Designing a minibinder for a GAE domain

How can a small protein grip a surface that offers exposed backbone, shallow greasy patches and flexible, positively charged side chains? Backbone hydrogen bonds need precise alignment, nonpolar contacts need matching shapes, and charged groups must compete with water. This was the problem posed by a site on a GAE domain-containing protein from Cryptophyceae. Nothing was tested at the bench, and all structures and effects on binding were computed.

The target sequence: MATPQAPVAAPTPVGGGGLGLSAAGNPQMLAYDKNGITARMELVKHPSNKTLTQINASFTSSNAVPVTNFTFQAAVPKHAKLQINPPSSTTIPPSNSGTVTQVFRISNPMHDQKILSMRIKLDFALNGNSVSDVVQLDCFPPGV

The starting binder, 79 residues long: DDDDDDFDILAFWWGNLQVEVDLEEGTAILRDPNGDVVRAKSSADPDVFAFEDKDGNRIVLRFDNKDDVLWVIRAELRR

In the starting model, the binder's first strand paired with the target's backbone, I9 with V76 and A11 with A74. The binder's F7 and W71 lay across the neighbouring surface, while its acidic side chains reached the target's K78 and K114. Each trial mutated the binder and was compared with the best design so far, initially this one.

Trial 1. F7M/K66Q/V72Q changed three interface residues. Loop residue F7 had covered the target's A75 to P77, S117 to R119 and Q136, K66 had leaned on target V134, and V72 had made a backbone hydrogen bond to target Q73. Predicted binding was reduced, and the mutations were dropped. The variant could not be placed reliably. Exchanging a flat ring for flexible methionine may have loosened the fit, but either glutamine could have contributed.

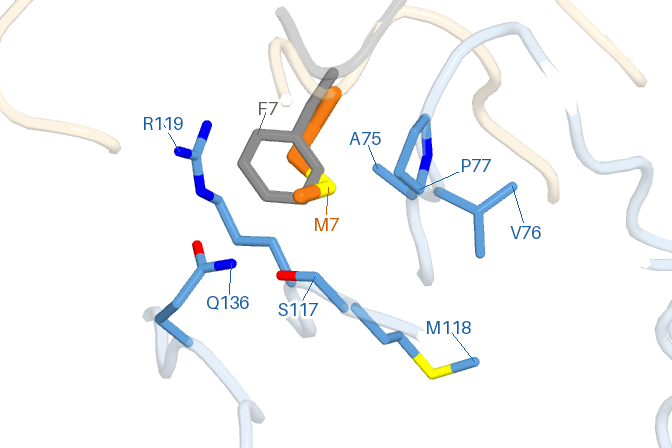
F7M is shown with target A75 to P77, S117 to R119 and Q136, with the old side chain gray, the new one orange and target residues blue. The close-ups each come from a single predicted structure, whose polar contacts are dashed; the text goes by what most predictions agree on, which may be fewer bonds.

Trial 2. D6L/E20R replaced a loop aspartate that grazed the target's V76 to K78 and a second-strand glutamate at the fringe of its K81 and L82. The modelled interaction became much weaker, so the starting design stayed. No dependable binding arrangement emerged. Removing two acids and adding an arginine plausibly worked against this lysine-bearing surface.

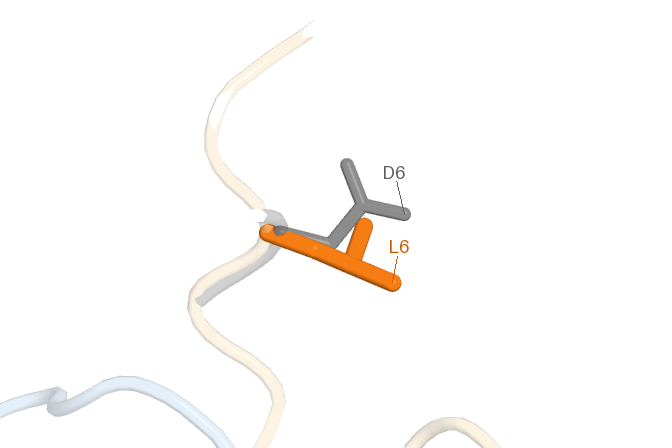
D6L is shown, with no target residue close enough to draw.

Trial 3. F12V shrank a first-strand side chain that rested against the target's Q73. Predicted binding improved greatly, and this became the best design so far. Valine kept that contact, and the binder's L10 now met target A75, although its Q18 lost a hydrogen bond to target N85. Small, beta-branched valine favors strand geometry and probably let the paired strands settle together more comfortably.

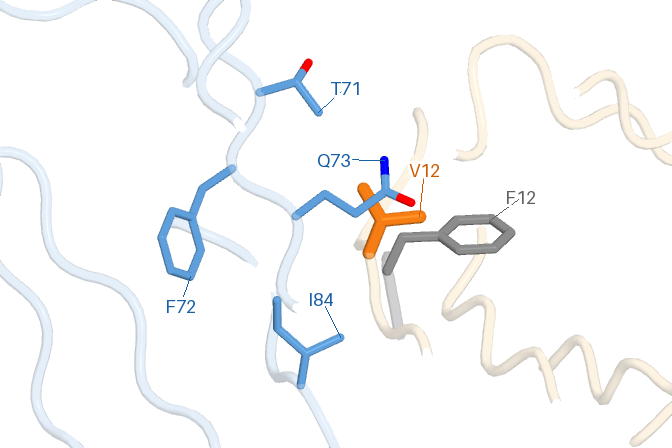
F12V is shown with target T71, F72, Q73 and I84.

Trial 4. D5E/A11V lengthened a loop aspartate that touched target P77 and formed a salt bridge with target K114, and enlarged a strand alanine facing target L82 and I84. The modelled interaction got weaker, and neither mutation was kept. V11 retained those neighbours and the backbone bond to target A74, but E5 had no lasting partner. The binder's L10, V69 and W71 also lost contacts, despite new salt bridges to target K78. Either the lost charge pair or crowding by valine could have been responsible.

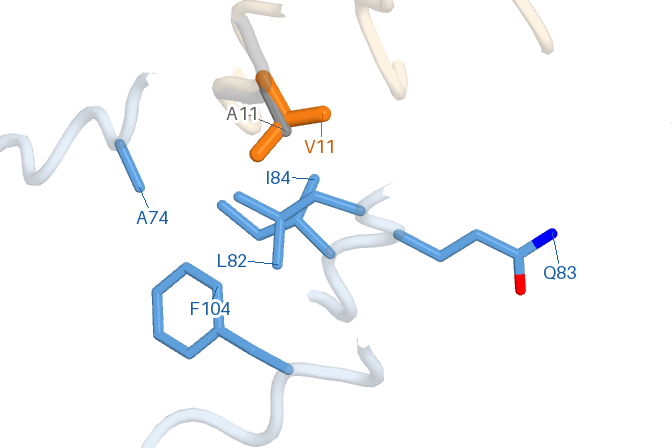
A11V is shown with target A74, L82, Q83, I84 and F104.

Trial 5. W13A/E25D/D64R removed a first-strand tryptophan lying over the target's N85, P86 and P87, and altered two acids with no regular target partner. Predicted binding fell sharply, and the variant was discarded. A13 reached only target I84, while the binder's L10 and D67 lost nonpolar contacts. Aromatic rings stack well against prolines, so the missing indole was a plausible cause, though the charge reversal may have added to it.

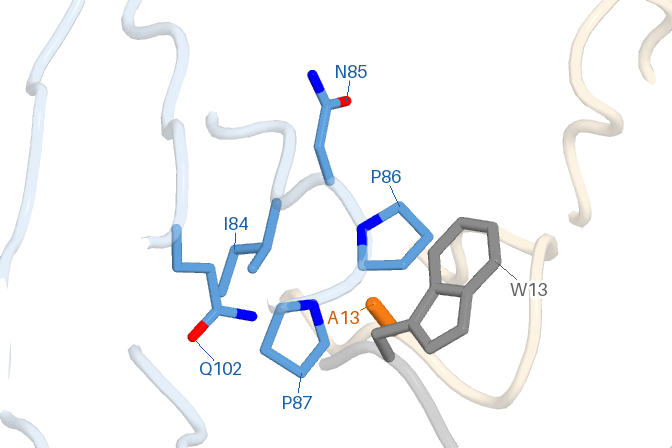
W13A is shown with target I84 to P87 and Q102.

Trial 6. D6E/S43T added a carbon to each of two loop residues. D6 had skimmed the target's V76 to K78, and S43 had made no persistent contact. The modelled interaction grew stronger, and both mutations were carried forward. The new side chains engaged the target no more than the old, but the binder's D22 gained a salt bridge to target K81 while its L10 left target A75. The contacts did not clearly explain the gain.

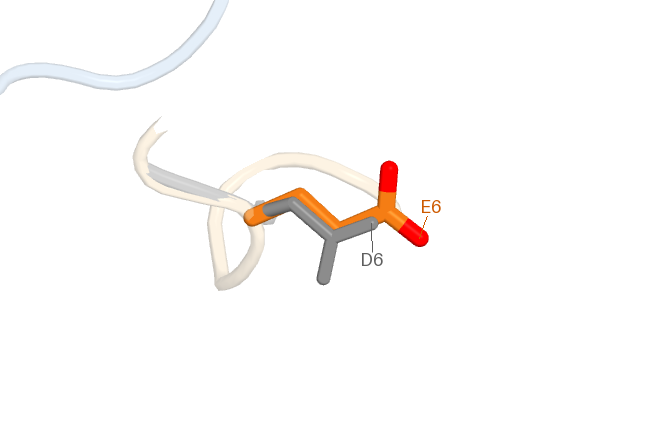
D6E is shown, with no target residue within drawing range.

Trial 7. D3V/D67Q/W71T altered the noncontacting D3 and two interface residues. D67 had touched target V134 and hydrogen-bonded through its backbone to target R119. W71, on the last strand, had spanned the target's Q73 to A75, R119 to K121 and V134. Predicted binding was greatly reduced, and the mutations were rejected. The model found no trustworthy placement. Threonine could hardly cover the same area as tryptophan, although losing two acids may also have mattered.

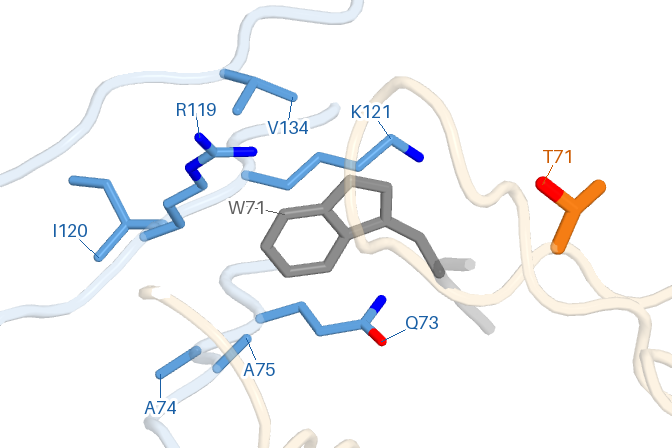
W71T, with the variant laid onto the earlier design's pose, is shown with target Q73 to A75, R119 to K121 and V134.

Trial 8. D8P/E24N/L30M changed a loop aspartate whose backbone bonded to target V76, a loop glutamate salt-bridged to target K78, and a third-strand leucine with no target partner. Predicted binding improved, making this the best design so far. P8 nestled against the target's P77 and K78, N24 only brushed that lysine, and M30 stayed out of contact. The binder's L10 regained target A75, while its F7 lost target Q136 and its D22 lost the salt bridge. Proline cannot donate a backbone hydrogen bond, but it may have compensated by stiffening the entry to the strand; its effect was not isolated.

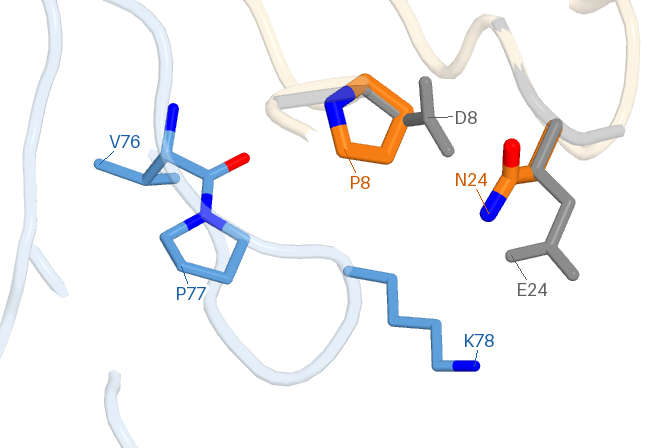
D8P and E24N are shown with target V76, P77 and K78.

Trial 9. D3S/W13A/I73A took away the binder's ring over target N85 to P87, along with a noncontacting aspartate and an isoleucine that grazed target K121. The modelled interaction weakened, and the mutations were set aside. A13 made only glancing contacts, and S3 and A73 made none that lasted. The binder's Q18 reached target P86, apparently an inadequate substitute for the indole.

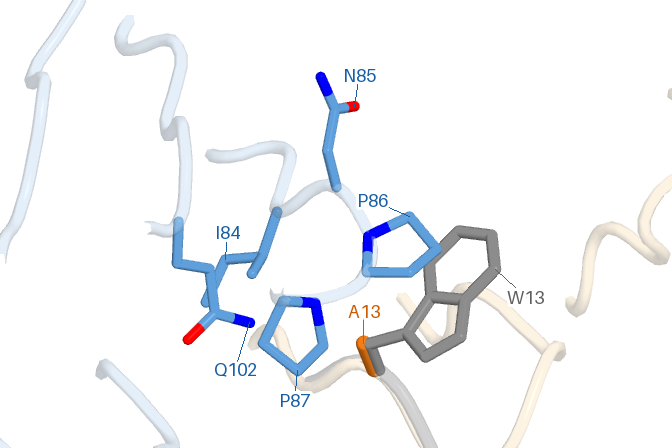
W13A is shown beside target I84 to P87 and Q102.

Trial 10. E25D/G26R/D68G changed two loop acids and a third-strand glycine, none in steady touch with the target. Predicted binding declined, leaving the best design so far in place. The only new contact was a faint one between G68 and target R119. Added positive charge or altered backbone flexibility might have been responsible, but the contacts did not settle it.

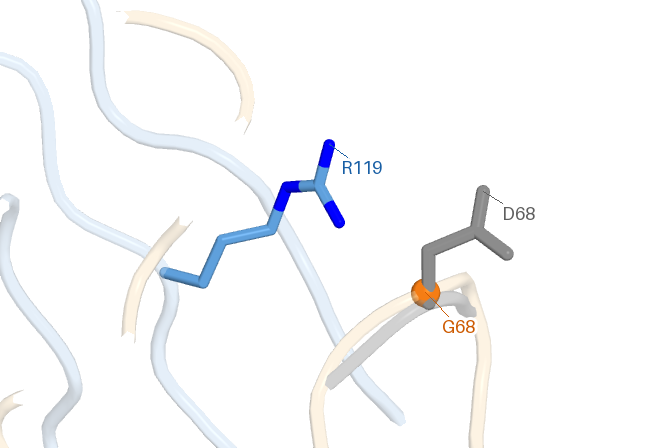
D68G is shown with target R119.

Trial 11. D2L/W13A/N34D combined changes at two noncontacting loop positions with removal of the tryptophan over the target's N85 to P87. The result was a weaker modelled interaction, and nothing was retained. L2 and D34 found no partners, and A13 only skimmed the surface. The binder's Q18 met target P86 and its E20 met target L82 and Q83, but these polar side chains seemingly could not replace a broad ring.

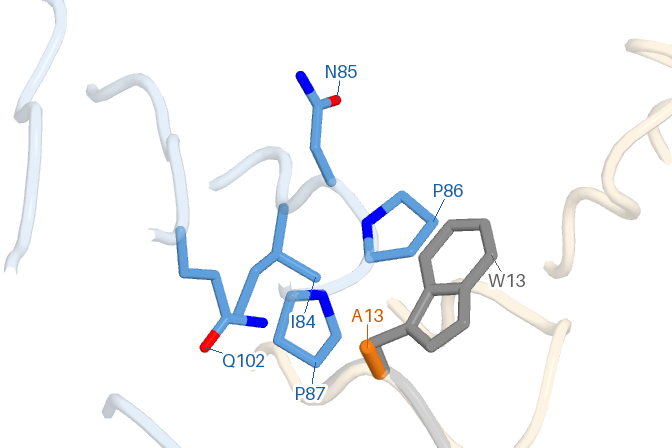
W13A is drawn with target I84 to P87 and Q102.

Trial 12. F7H/V12I/V19A changed the phenylalanine covering target A75 to P77 and S117 to R119, the valine against target Q73, and a second-strand valine just reaching target I84. Predicted binding dropped steeply, and the variant was abandoned. Its position on the target was uncertain. Histidine is smaller and more polar than phenylalanine and may have suited that patch poorly, though the strand mutations could also have disturbed the fit.

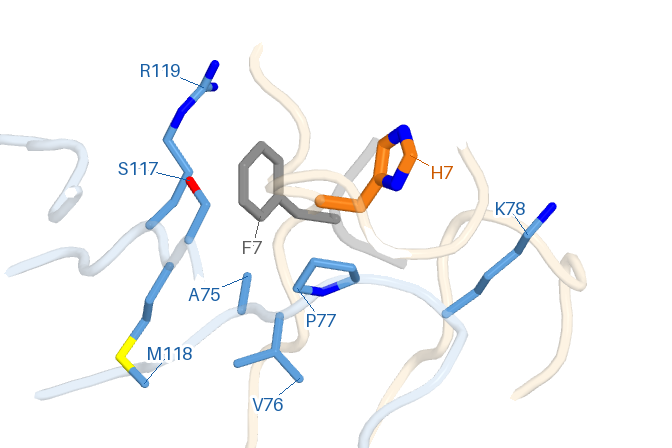
F7H, with the variant laid onto the earlier design's pose, is shown with target A75 to K78 and S117 to R119.

Trial 13. D5A/P8I/V72I replaced an aspartate that by now had no stable partner, the proline against target P77 and K78, and the valine that touched and backbone-bonded to target Q73. The modelled interaction was far weaker, and the mutations went no further. No reliable complex was obtained to inspect. Losing proline's rigidity, crowding target Q73 and removing a negative charge were all possible causes.

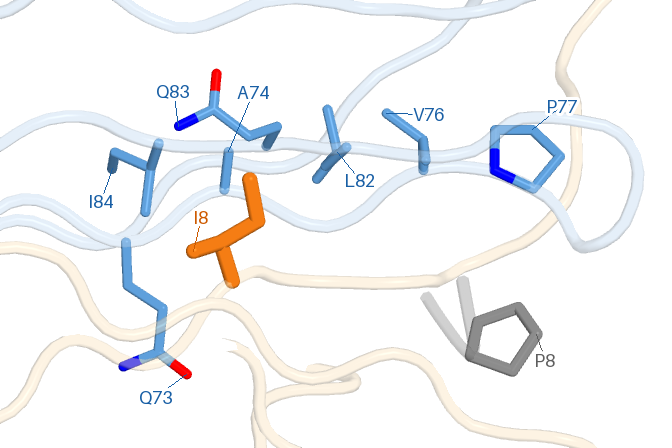
P8I, with the variant laid onto the earlier design's pose, is shown with target Q73, A74, V76, P77 and L82 to I84.

Trial 14. N65E added a charge on the sixth strand, where asparagine had no consistent target contact. Predicted binding was reduced, so asparagine stayed. E65 found no partner either, and the adjacent binder residue K66 lost target S132. Gains elsewhere included a salt bridge from binder D22 to target K81. A small shift of the strand may have outweighed them.

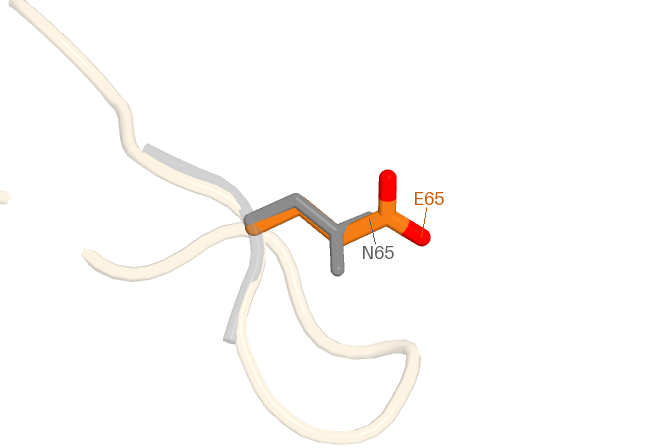
N65E is shown, with no target residue near enough to appear.

Trial 15. S42D introduced an acid on the fourth strand, at another position without a steady target partner. The modelled interaction became much weaker, and serine was kept. D42 also stayed clear of the target, yet the binder's K66 lost target S132 and V134, while its N24 gained target K78. The effect seemed indirect, perhaps because aspartate suits strands poorly. Extra negative charge was evidently no general recipe here.

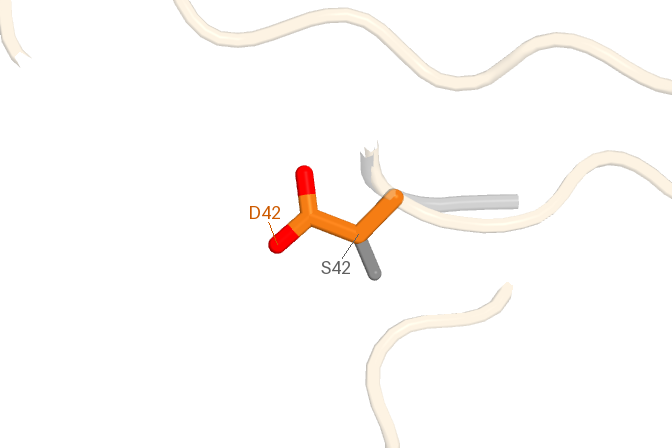
S42D is shown, with no target residue close enough to include.

Trial 16. F7K alone replaced the ring lying across the target's A75 to P77 and S117 to R119. Predicted binding suffered a large reduction, and phenylalanine remained. K7 merely brushed target K78, and the binder's P8 and I9 lost side-chain contacts along target V76 to K78, despite gains by its E6 and V69. The ring probably anchored this whole segment, a role poorly suited to a flexible positive side chain near the target's arginine and lysines.

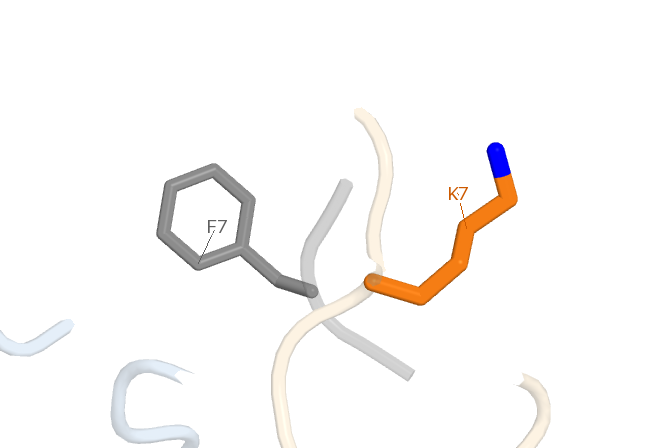
F7K is shown with the old binder laid onto the new pose and no target residue close enough to draw.

Trial 17. I9R/W13Y/W14T changed three first-strand residues. I9 had lain against target V76, K78 and K81, W13 against target N85 to P87, and W14 against target T71. The modelled interaction lost strength, and the mutations were not adopted. R9 kept its neighbours and strand pairing, and added hydrogen bonds to the backbone of target K78 and A80, but brought its charge close to target K81. Y13 held the prolines without N85, and T14 lost contact. Repulsion and reduced aromatic coverage may have outweighed the new bonds.

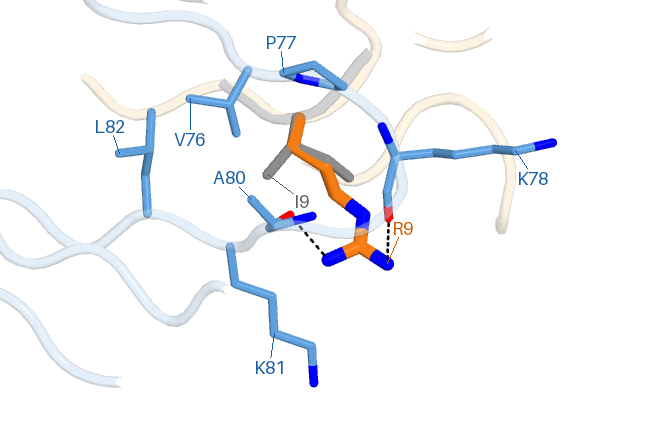
I9R is shown with target V76 to K78 and A80 to L82.

Trial 18. W13A/R39E removed the indole from the target's N85 to P87 and reversed a noncontacting charge on the fourth strand. Predicted binding went down, and the best design so far stood. E39 gained no partner, and A13 touched the target only lightly. The binder's Q18 and E20 picked up contacts around target L82, Q83 and P86, again apparently too little to replace the ring.

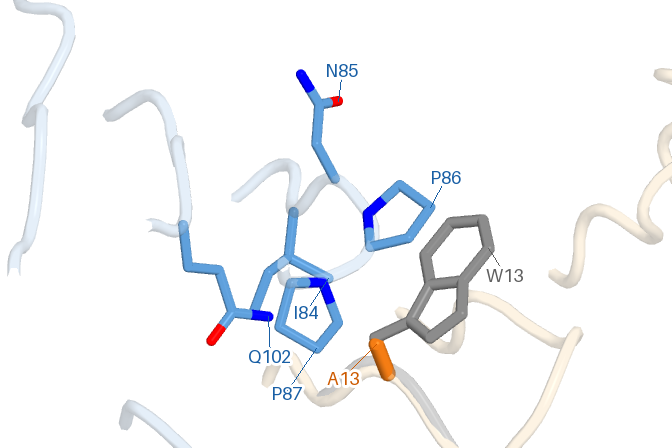
W13A is shown near target I84 to P87 and Q102.

Trial 19. W13A/F49I changed the same tryptophan over target N85 to P87 and a fifth-strand phenylalanine with no regular target contact. The modelled interaction weakened greatly, and both mutations were dropped. A13 still touched target P86 and the binder's Q18 bonded to target N85, but its I9 and K66 lost target K81 and S132, respectively. F49I may have disturbed the binder's own packing, compounding the loss of the indole.

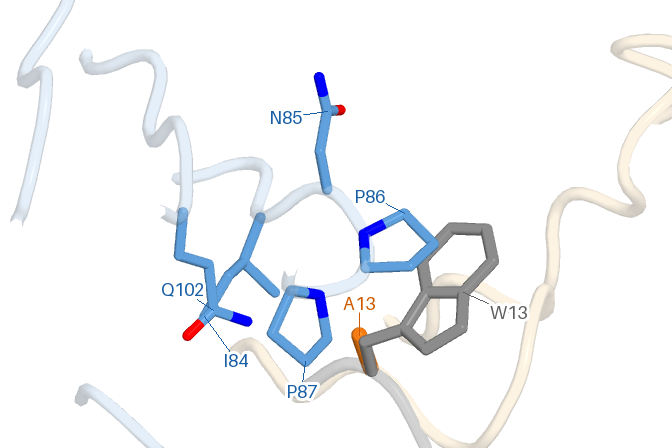
W13A is shown alongside target I84 to P87 and Q102.

The best design overall came from trial 8 and carried D6E/D8P/F12V/E24N/L30M/S43T. Its predicted binding was greatly improved over the start, and its interface was modelled with confidence.

The final sequence: DDDDDEFPILAVWWGNLQVEVDLNEGTAIMRDPNGDVVRAKSTADPDVFAFEDKDGNRIVLRFDNKDDVLWVIRAELRR

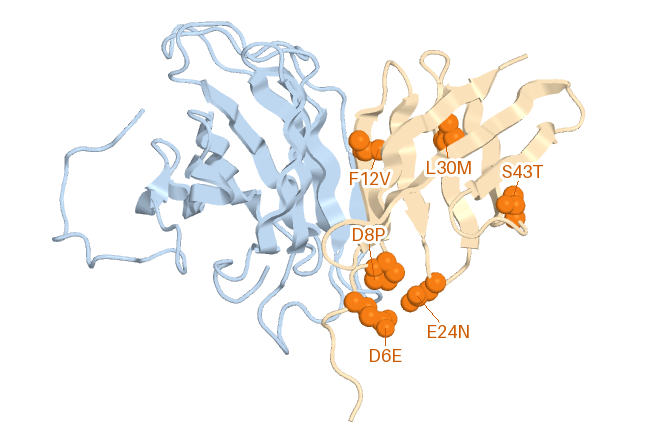
The final complex is shown with the target pale blue, the binder pale orange and side chains that differ from the start as orange spheres.

What, then, did this target want? The predictions favored a binder strand paired with the target's V76 and A74 through I9 and A11, supported by backbone bonds from binder D67 and V72 to target R119 and Q73. Along that strand they favored nonpolar I9, small A11 and, most clearly, valine over phenylalanine at position 12. Proline at position 8 suited the approach to target P77 and K78, though it arrived with other mutations.

Around the strand, the predictions favored broad aromatic side chains: binder F7 between target P77 and R119, W13 over the target's P86 and P87, and W71 between target Q73 and K121. Only the role of F7 was tested alone, but every variant lacking one of these residues had reduced predicted binding. An acid near target K114, D4 in the final binder, completed the interface. The predictions argued against shrinking those rings, placing positive charge near the target's basic residues, or adding acids indiscriminately, since even N65E and S42D, with no direct contact, weakened the modelled interaction.